The target is a UPF0033 domain-containing protein from a Poribacteria bacterium, possibly just one domain of it, and the binder is a nanobody.

Target sequence: MRIKQEEEEESRRKTRRSRPARKPKVVKETKPVEEIVDSLDLKGVACPFNYVQAKVRLETMDIGQLLEVTIDDGEPIENVPKSLTNDGHEIVDTKKVGKHYRLTVRKGE

Starting nanobody: QVQLQESGGGLVQAGGSLRLSCAASGRTSSIIVMGWFRQAPGTEREFVAAIIWSSGITYYADSVKGRFTISIDKAKNTVYLQMNSLKPEDTAVYYCAAVTADSTGVEKQYWGQGTQVTVSS

Folding the sequences together gives this model.
């Protein structure tokens, strides 16, 4: 899903394959639109399990590719971006979406 | 949808060893990581160890590195925590945790009920 911030929330009709036709959304930050190749929904996942999952998924990706990661407010938004940056990845966008945060992470070395 | 049952806790002298087990049941095919947290009275729950189900890659809190070993038996859907060189500071309720991912990519975390570990000096 979904991003069930999806079905019924305005995403795809003919089903498909992975997740969003997530459009890059430029609301408060003016950034170039880039293709996100994968996404992880980590709402409800405690630290450091959320960080570990993002790390593992990034390890399957090519350098420069983008991963979208959704995490909770509180400890996750305080720790996950720092931990991924310490691993050498780049947090290229952070958006607050309701009670959660949507990170865009570029796979680093 | 996933149920976790810990076992193996108890009372042990400082320097001793214990092995904790956590058996998963229910929709276990969606498990992608399992691990252990612990909580002593009056403190926040803290991470102890985790293992990635598919790869076997492990992570440990600094306070337990070199003393604790996490492992899995995939056929039994069970994760283990071998605790050696135990210290009174390791006294806590140990909780098993698991993360699942469904076919739509939604991840959920589940907790066991905990098992008490008491290390006497």
């Amino acid at each position: 899903m979904r991003i069930k911030q999806e079905e019924e929330e305005e995403s795809r009709r003919k089903t498909r394959r992975s997740r969003p036709a997530r459009k890059p959304k430029v609301v408060k930050e003016t950034k170039p639109v880039e293709e996100i190749v994968d996404s992880l929904d980590l709402k409800g996942v405690a630290c450091p399990f959320n960080y570990v999952q993002a790390k593992v998924r990034l390890e399957t990706m090519d350098i420069g590719q983008l991963l979208e990661v959704t995490i909770d407010d509180g400890e996750p938004i305080e720790n996950v971006p720092k931990s991924l940056t310490n691993d050498g990845h780049e947090i290229v966008d952070t958006k607050k979406v309701g009670k959660h945060y949507r990170l865009t992470v570029r796979k680093g070395e | 949808q996933v149920q976790l049952q810990e076992s193996g806790g108890g009372l042990v002298q400082a320097g001793g060893s214990l092995r904790l087990s956590c058996a998963a049941s229910g929709r276990t095919s969606s498990i992608i990581v399992m691990g252990w947290f612990r909580q002593a009275p009056g403190t926040e729950r803290e991470f102890v160890a985790a293992i990635i189900w598919s790869s076997g890659i492990t992570y440990y809190a600094d306070s337990v590195k070199g003393r604790f070993t996490i492992s899995i038996d995939k056929a039994k859907n069970t994760v283990y925590l071998q605790m050696n060189s135990l210290k009174p500071e390791d006294t806590a309720v140990y909780y098993c945790a698991a993360v699942t991912a469904d076919s739509t990519g939604v991840e959920k975390q589940y907790w066991g009920q905990g098992t008490q570990v008491t290390v006497s000096s």

The target's site runs from a strand (S39, D41) through a loop (L42 to P48) into a largely hydrophobic helical surface (F49, Y51, V52, Q53, K55, V56). Numbering is sequential along each chain and follows no antibody scheme. Nothing here is measured in a lab: the structures are predicted, and each effect is judged from the modelled interface. All replacements are in the nanobody, and each candidate is compared with the current lead, initially the starting sequence.

The first candidate is I52N, at a CDR2 isoleucine that rests against target V52 and V56. It is computed to be unfavorable and is dropped. No reliable binding arrangement emerges, perhaps because a polar amide is a poor partner for two valines.

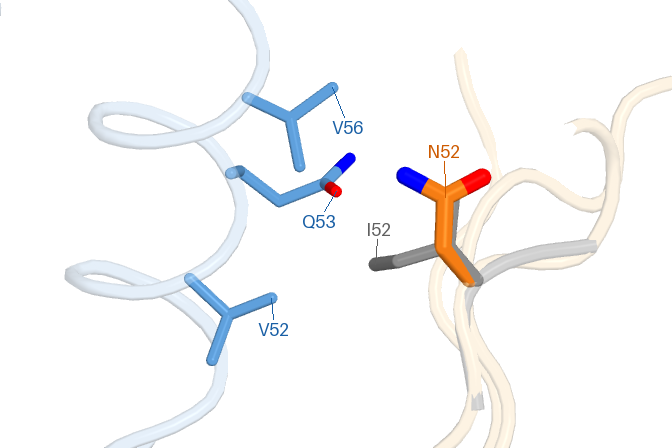
I52N near target V52, Q53 and V56, with the old side chain gray, the new one orange and target residues blue. These views use one predicted model apiece and draw its polar contacts as dashes; a bond that most other predictions lack is treated as absent in the text.

V99G removes a CDR3 side chain that lies against target F49. The computed effect is strongly favorable, and this becomes the current lead. Glycine only grazes target F49 and Q53, but binder I32 now reaches target V56, binder V33 reaches target V52, and binder Y59 trades target K55 for Y51. Framework F37 and F47 give up target P48 and F49, respectively. Removing bulk probably lets the nanobody settle differently around the helix.

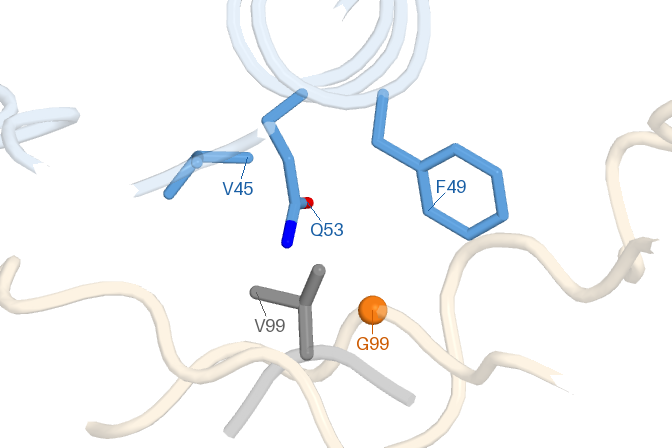
V99G with target V45, F49 and Q53.

V33I/I52V/G99A alters CDR1's V33, which touches target F49 and V52, along with I52, on target V52, and the new glycine. The combination is computed to be very unfavorable and is discarded. Position 33 adds target Q53, position 52 moves to target V56, and alanine presses on target F49 and Q53. Binder Y59 loses target Y51. Crowding near F49 is plausible, though no single replacement can be blamed.

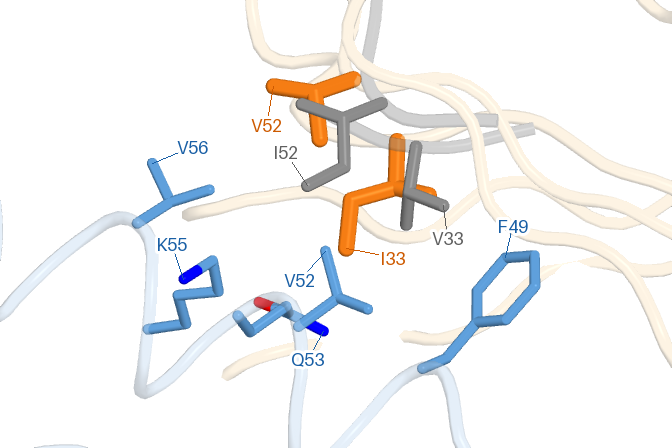
V33I and I52V with target F49, V52, Q53, K55 and V56.

Next comes Y59R/S103L/Q109I. Y59 in CDR2 contacts target Y51 and V52, while in CDR3, S103 has no steady partner and Q109 lies on target V45 and F49 and hydrogen-bonds to the A46 backbone. The computed result is heavily unfavorable, so the lead stays. The complex cannot be modelled with confidence; giving up an aromatic contact and a hydrogen-bonding amide together may be too costly.

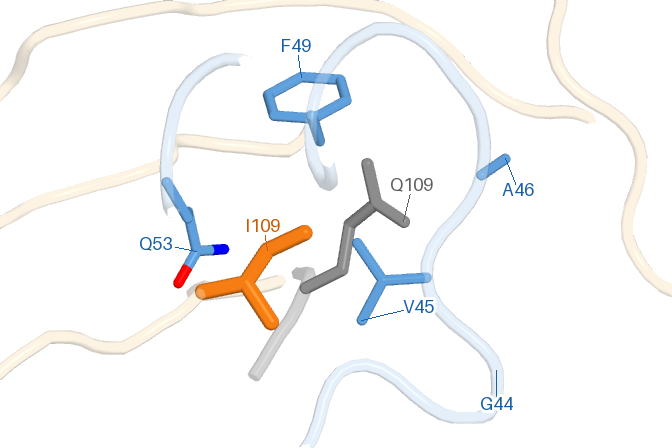
Q109I with target G44, V45, A46, F49 and Q53.

I52L/Y59T/S103T changes both CDR2 residues that touch target V52, plus the unengaged S103. It is computed to be unfavorable by a wide margin and is set aside. The nanobody shifts, putting leucine on target V56 and threonine on target K55, while binder E107 leaves target L42 and Q53. Neither new CDR2 residue covers target V52, which may explain the loss.

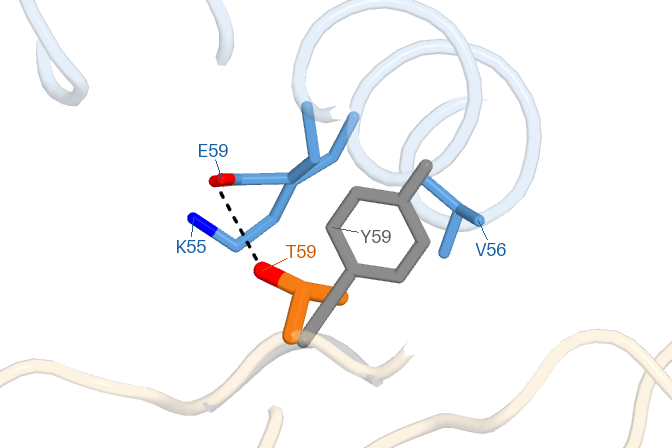
Y59T with target K55, V56 and E59.

W53K/G105N/V106N involves the periphery. W53 in CDR2 has no consistent contact, and in CDR3, G105 skims target S39, L40 and D41 while V106 brushes D41. This set is computed to be favorable and joins V99G in the current lead. None of the new residues holds a steady contact. Binder T100 even loses its backbone hydrogen bond to target Q53, and binder E107 its salt bridge to target R57. The contacts do not explain the gain, and the credit belongs to the set.

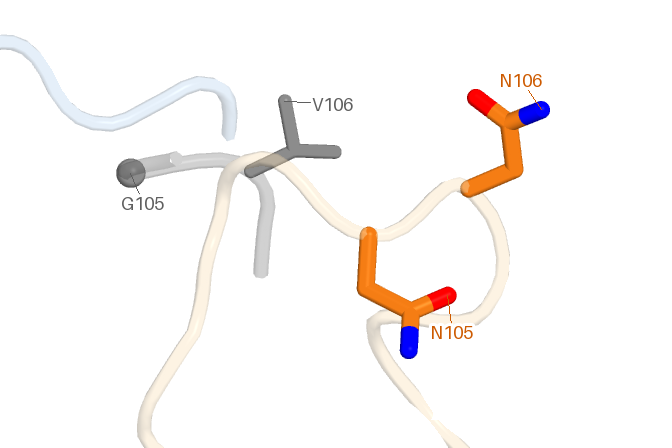
G105N and V106N, with no target residue close enough to be drawn.

V33I, now alone, adds one carbon to the valine on target F49 and V52. The change is computed to be unfavorable, and valine stays. Isoleucine keeps both partners, but binder I52 loses target V56, suggesting that a different shape here disturbs neighboring packing.

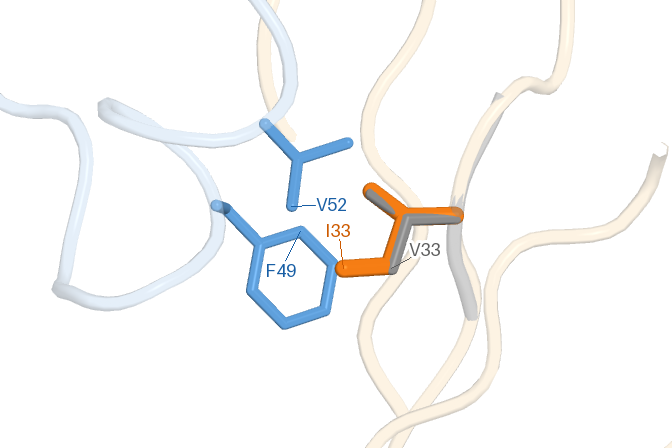
V33I with target F49 and V52.

In I52V/G99V/E107Y, the outgoing isoleucine sits on target V52 and V56, the glycine lightly meets target F49 and Q53, and the glutamate has no stable partner. A large unfavorable effect is computed, leaving the lead as it is. No dependable pose results. Renewed bulk at 99 is a reasonable suspect, but the other replacements may contribute.

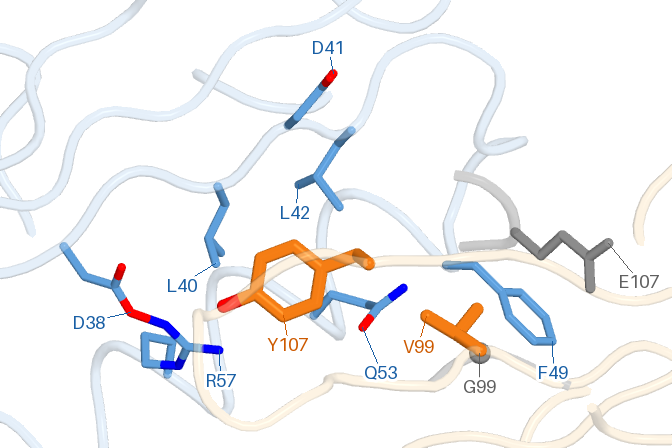
E107Y and G99V with target D38, L40, D41, L42, F49, Q53 and R57.

I32K puts a charge where a CDR1 isoleucine touches target V56. It is computed to be unfavorable and is not kept. Lysine still reaches V56, binder I52 gains target K55, and binder T100 recovers its bond to target Q53, but binder Q109 loses its bond to the target A46 backbone. That loss, or a charge beside a hydrophobic patch, could outweigh the gains.

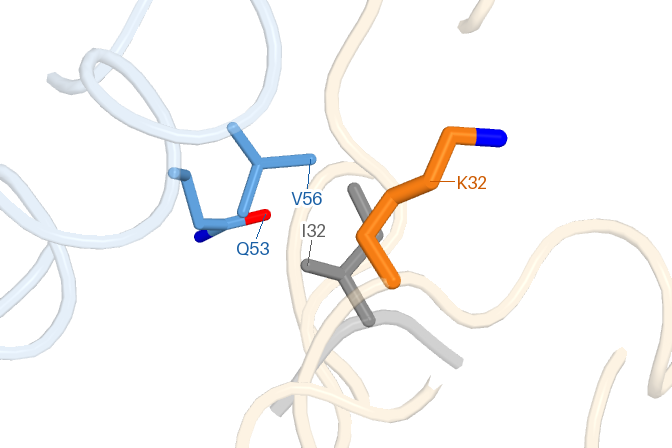
I32K with target Q53 and V56.

V33I/M34S/S54R combines the valine on target F49 and V52 with CDR1's M34, which just brushes F49, and CDR2's unengaged S54. This candidate is computed to be strongly unfavorable and is dropped. Its contacts are essentially unchanged and offer no explanation. V33I carries a cost alone, and since position 34 usually faces a nanobody's core, serine might also loosen the support for CDR1.

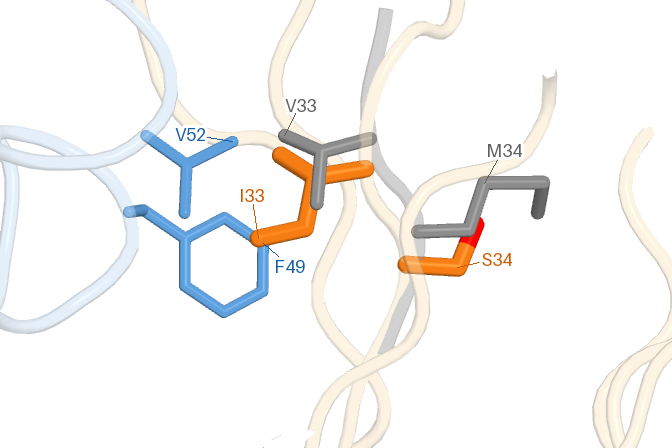
V33I and M34S with target F49 and V52.

G99V/T100S/D102E lies wholly in CDR3, where G99 grazes target F49 and Q53, T100 grazes Q53, and D102 has no regular contact. The computed outcome is sharply unfavorable, and the lead stands. Valine presses on F49 and Q53, and binder I52 loses target V56. Binder N105 gains target S39 and a backbone hydrogen bond to target D41, and binder E107 regains its salt bridge. These additions apparently cannot offset a poorer fit at the helix.

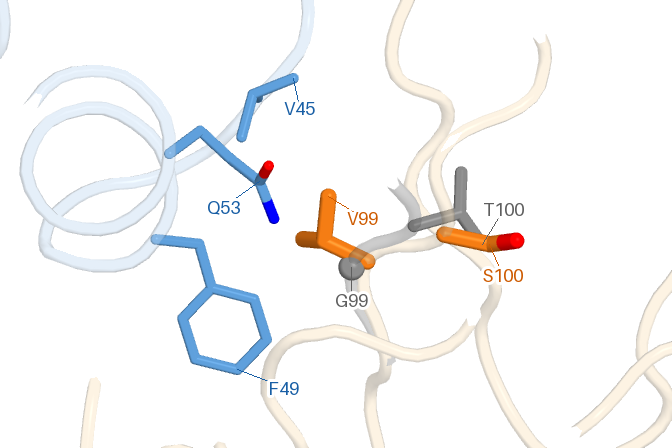
G99V and T100S with target V45, F49 and Q53.

S103P/K108R/Q109I also stays within CDR3. S103 skims target S39, and K108 lies on target D41 and V45, with a salt bridge to D41 and a hydrogen bond to the K43 backbone. Q109 touches target V45 and F49 and bonds to the A46 backbone. The set is computed to be about neutral, so the lead is retained. Arginine turns to target L42 and Q53, bonding to Q53 through its own backbone. Isoleucine keeps V45 and F49 without the hydrogen bond, and binder I32 loses target V56. This stretch seems able to exchange one set of contacts for another.

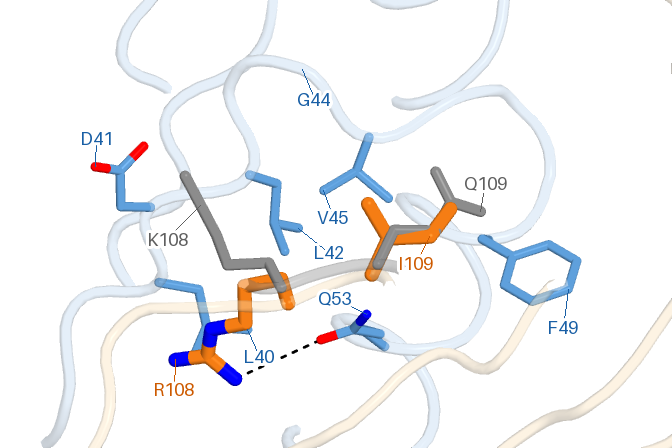
K108R and Q109I with target L40, D41, L42, G44, V45, F49 and Q53.

V33Y/A50G/S103N enlarges the valine on target F49 and V52, trims a CDR2 alanine on F49, and replaces the serine near target S39. It is computed to be highly unfavorable and goes no further. Tyrosine contacts F49 and target Q53 but misses V52, glycine scarcely reaches F49, and binder A97 and Q109 both lose that ring. The pocket around F49 is probably distorted.

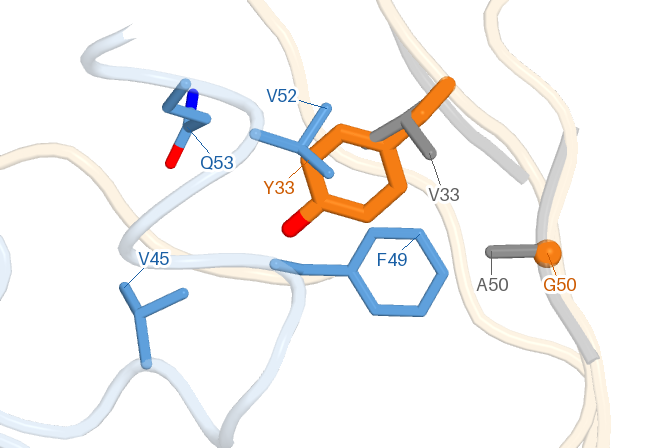
V33Y and A50G with target V45, F49, V52 and Q53.

V33I/M34S/G99V changes three neighbors of target F49: V33 rests on it and on target V52, while M34 and G99 touch it lightly. Together they are computed to be very unfavorable, and none is kept. Isoleucine adds target Q53, valine meets F49, and the nanobody moves. Binder F37 gains target P48, but I32 and Y59 lose target V56 and Y51. This undoes several changes that came with V99G, consistent with crowding.

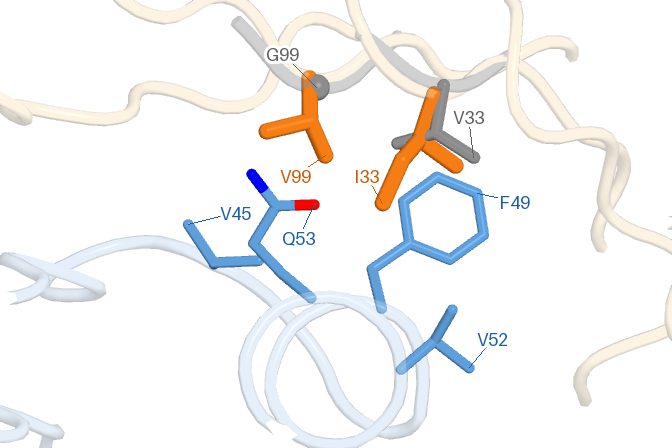
V33I and G99V with target V45, F49, V52 and Q53.

V33N/A101H/S103Y makes the valine on target F49 and V52 polar, and alters the unengaged A101 and the S103 near target S39. The computed effect is unfavorable, so the lead holds. Asparagine keeps both partners, the new aromatic rings find no steady contact, and binder A50 loses F49. Asparagine may match this hydrophobic spot less well than valine in both shape and chemistry.

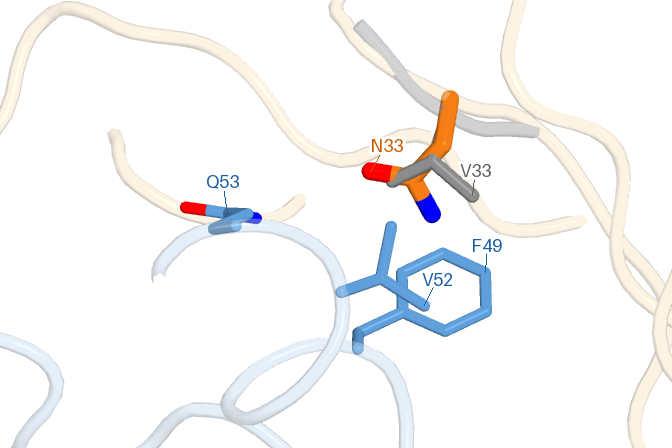
V33N with target F49, V52 and Q53.

G99V alone restores the starting residue where glycine skims target F49 and Q53. The reversal is computed to be strongly unfavorable, and glycine remains. Valine again lies against F49, with no other contact change evident. This isolates position 99 and suggests that free space, or glycine's backbone flexibility, is worth more than a direct contact.

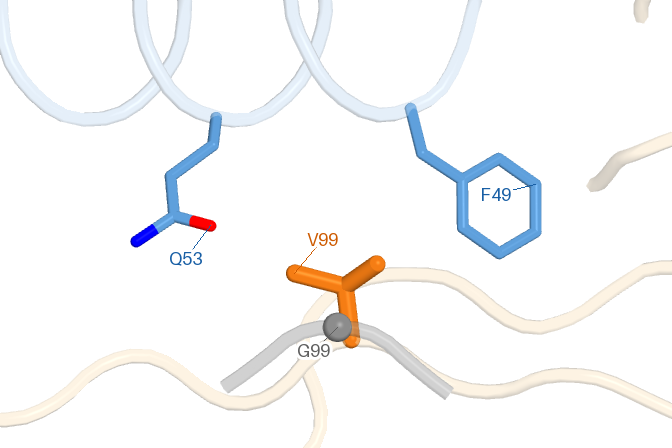
G99V with target F49 and Q53.

T100S/S103V/K108L replaces two light contacts, with target Q53 and S39 respectively, and the lysine that engages target D41, K43 and V45. It is computed to be unfavorable and is rejected. Serine and leucine only brush Q53, and valine has no steady partner. Unlike the earlier arginine, leucine finds no substitute for the lysine's interactions, a likely but unisolated cause.

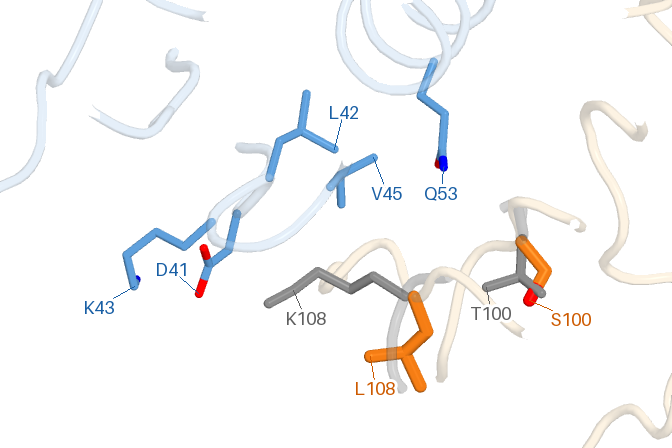
K108L and T100S with target D41, L42, K43, V45 and Q53.

M34F/S103K/Q109S changes the methionine near target F49, the serine near target S39, and the glutamine on target V45, A46 and F49. The computed effect is large and unfavorable, and the lead is unchanged. No trustworthy pose is found. Phenylalanine could strain the nanobody's core, and serine may be too short to cover V45 and F49.

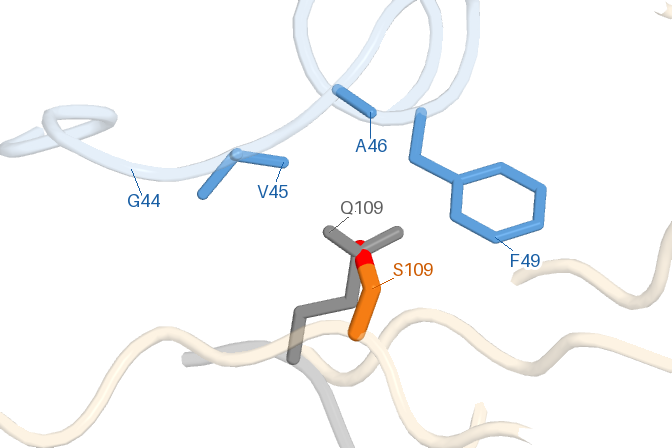
Q109S with target G44, V45, A46 and F49.

The best design overall is W53K/V99G/G105N/V106N. It is predicted to bind much better than the start, with moderate confidence in its modelled interface.

Final nanobody: QVQLQESGGGLVQAGGSLRLSCAASGRTSSIIVMGWFRQAPGTEREFVAAIIKSSGITYYADSVKGRFTISIDKAKNTVYLQMNSLKPEDTAVYYCAAGTADSTNNEKQYWGQGTQVTVSS

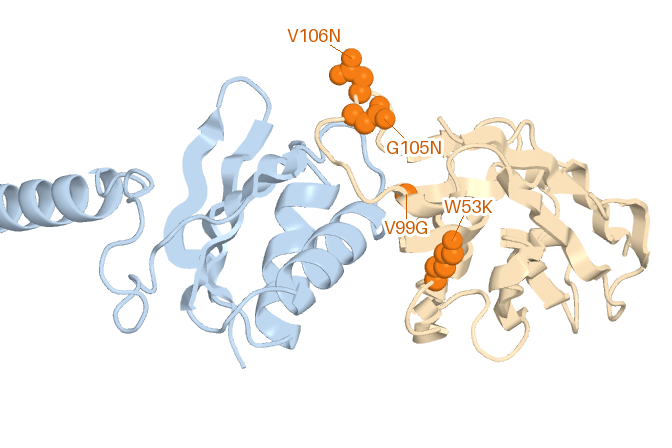
The final complex, with the target pale blue, the binder pale orange and side chains that differ from the start as orange spheres.

The predictions favor a snug hydrophobic pocket for target F49, lined by binder V33, F37, A50, A97 and Q109, with framework F47 on neighboring target P48. Glycine at binder position 99 is the clearest preference. Valine suits position 33, where every candidate with a larger or polar residue fares worse. Along the target helix, the predictions favor isoleucines at binder positions 32 and 52 to cover target V56 and V52, and the aromatic binder Y59 against target Y51 and V52.

At the target's strand and loop, long side chains fit: binder K108 pairs with D41 and the K43 backbone, and binder Q109 covers V45 while bonding to the A46 backbone. Arginine and isoleucine at these positions are tolerated together, alongside S103P. The peripheral binder residues K53, N105 and N106 are favored as a group, for unclear reasons. The predictions argue against bulk at 99, reshaping the F49 pocket, and polar or charged residues facing the helix's valines. They also warrant caution with binder M34 and Y59, though these are only changed in combinations.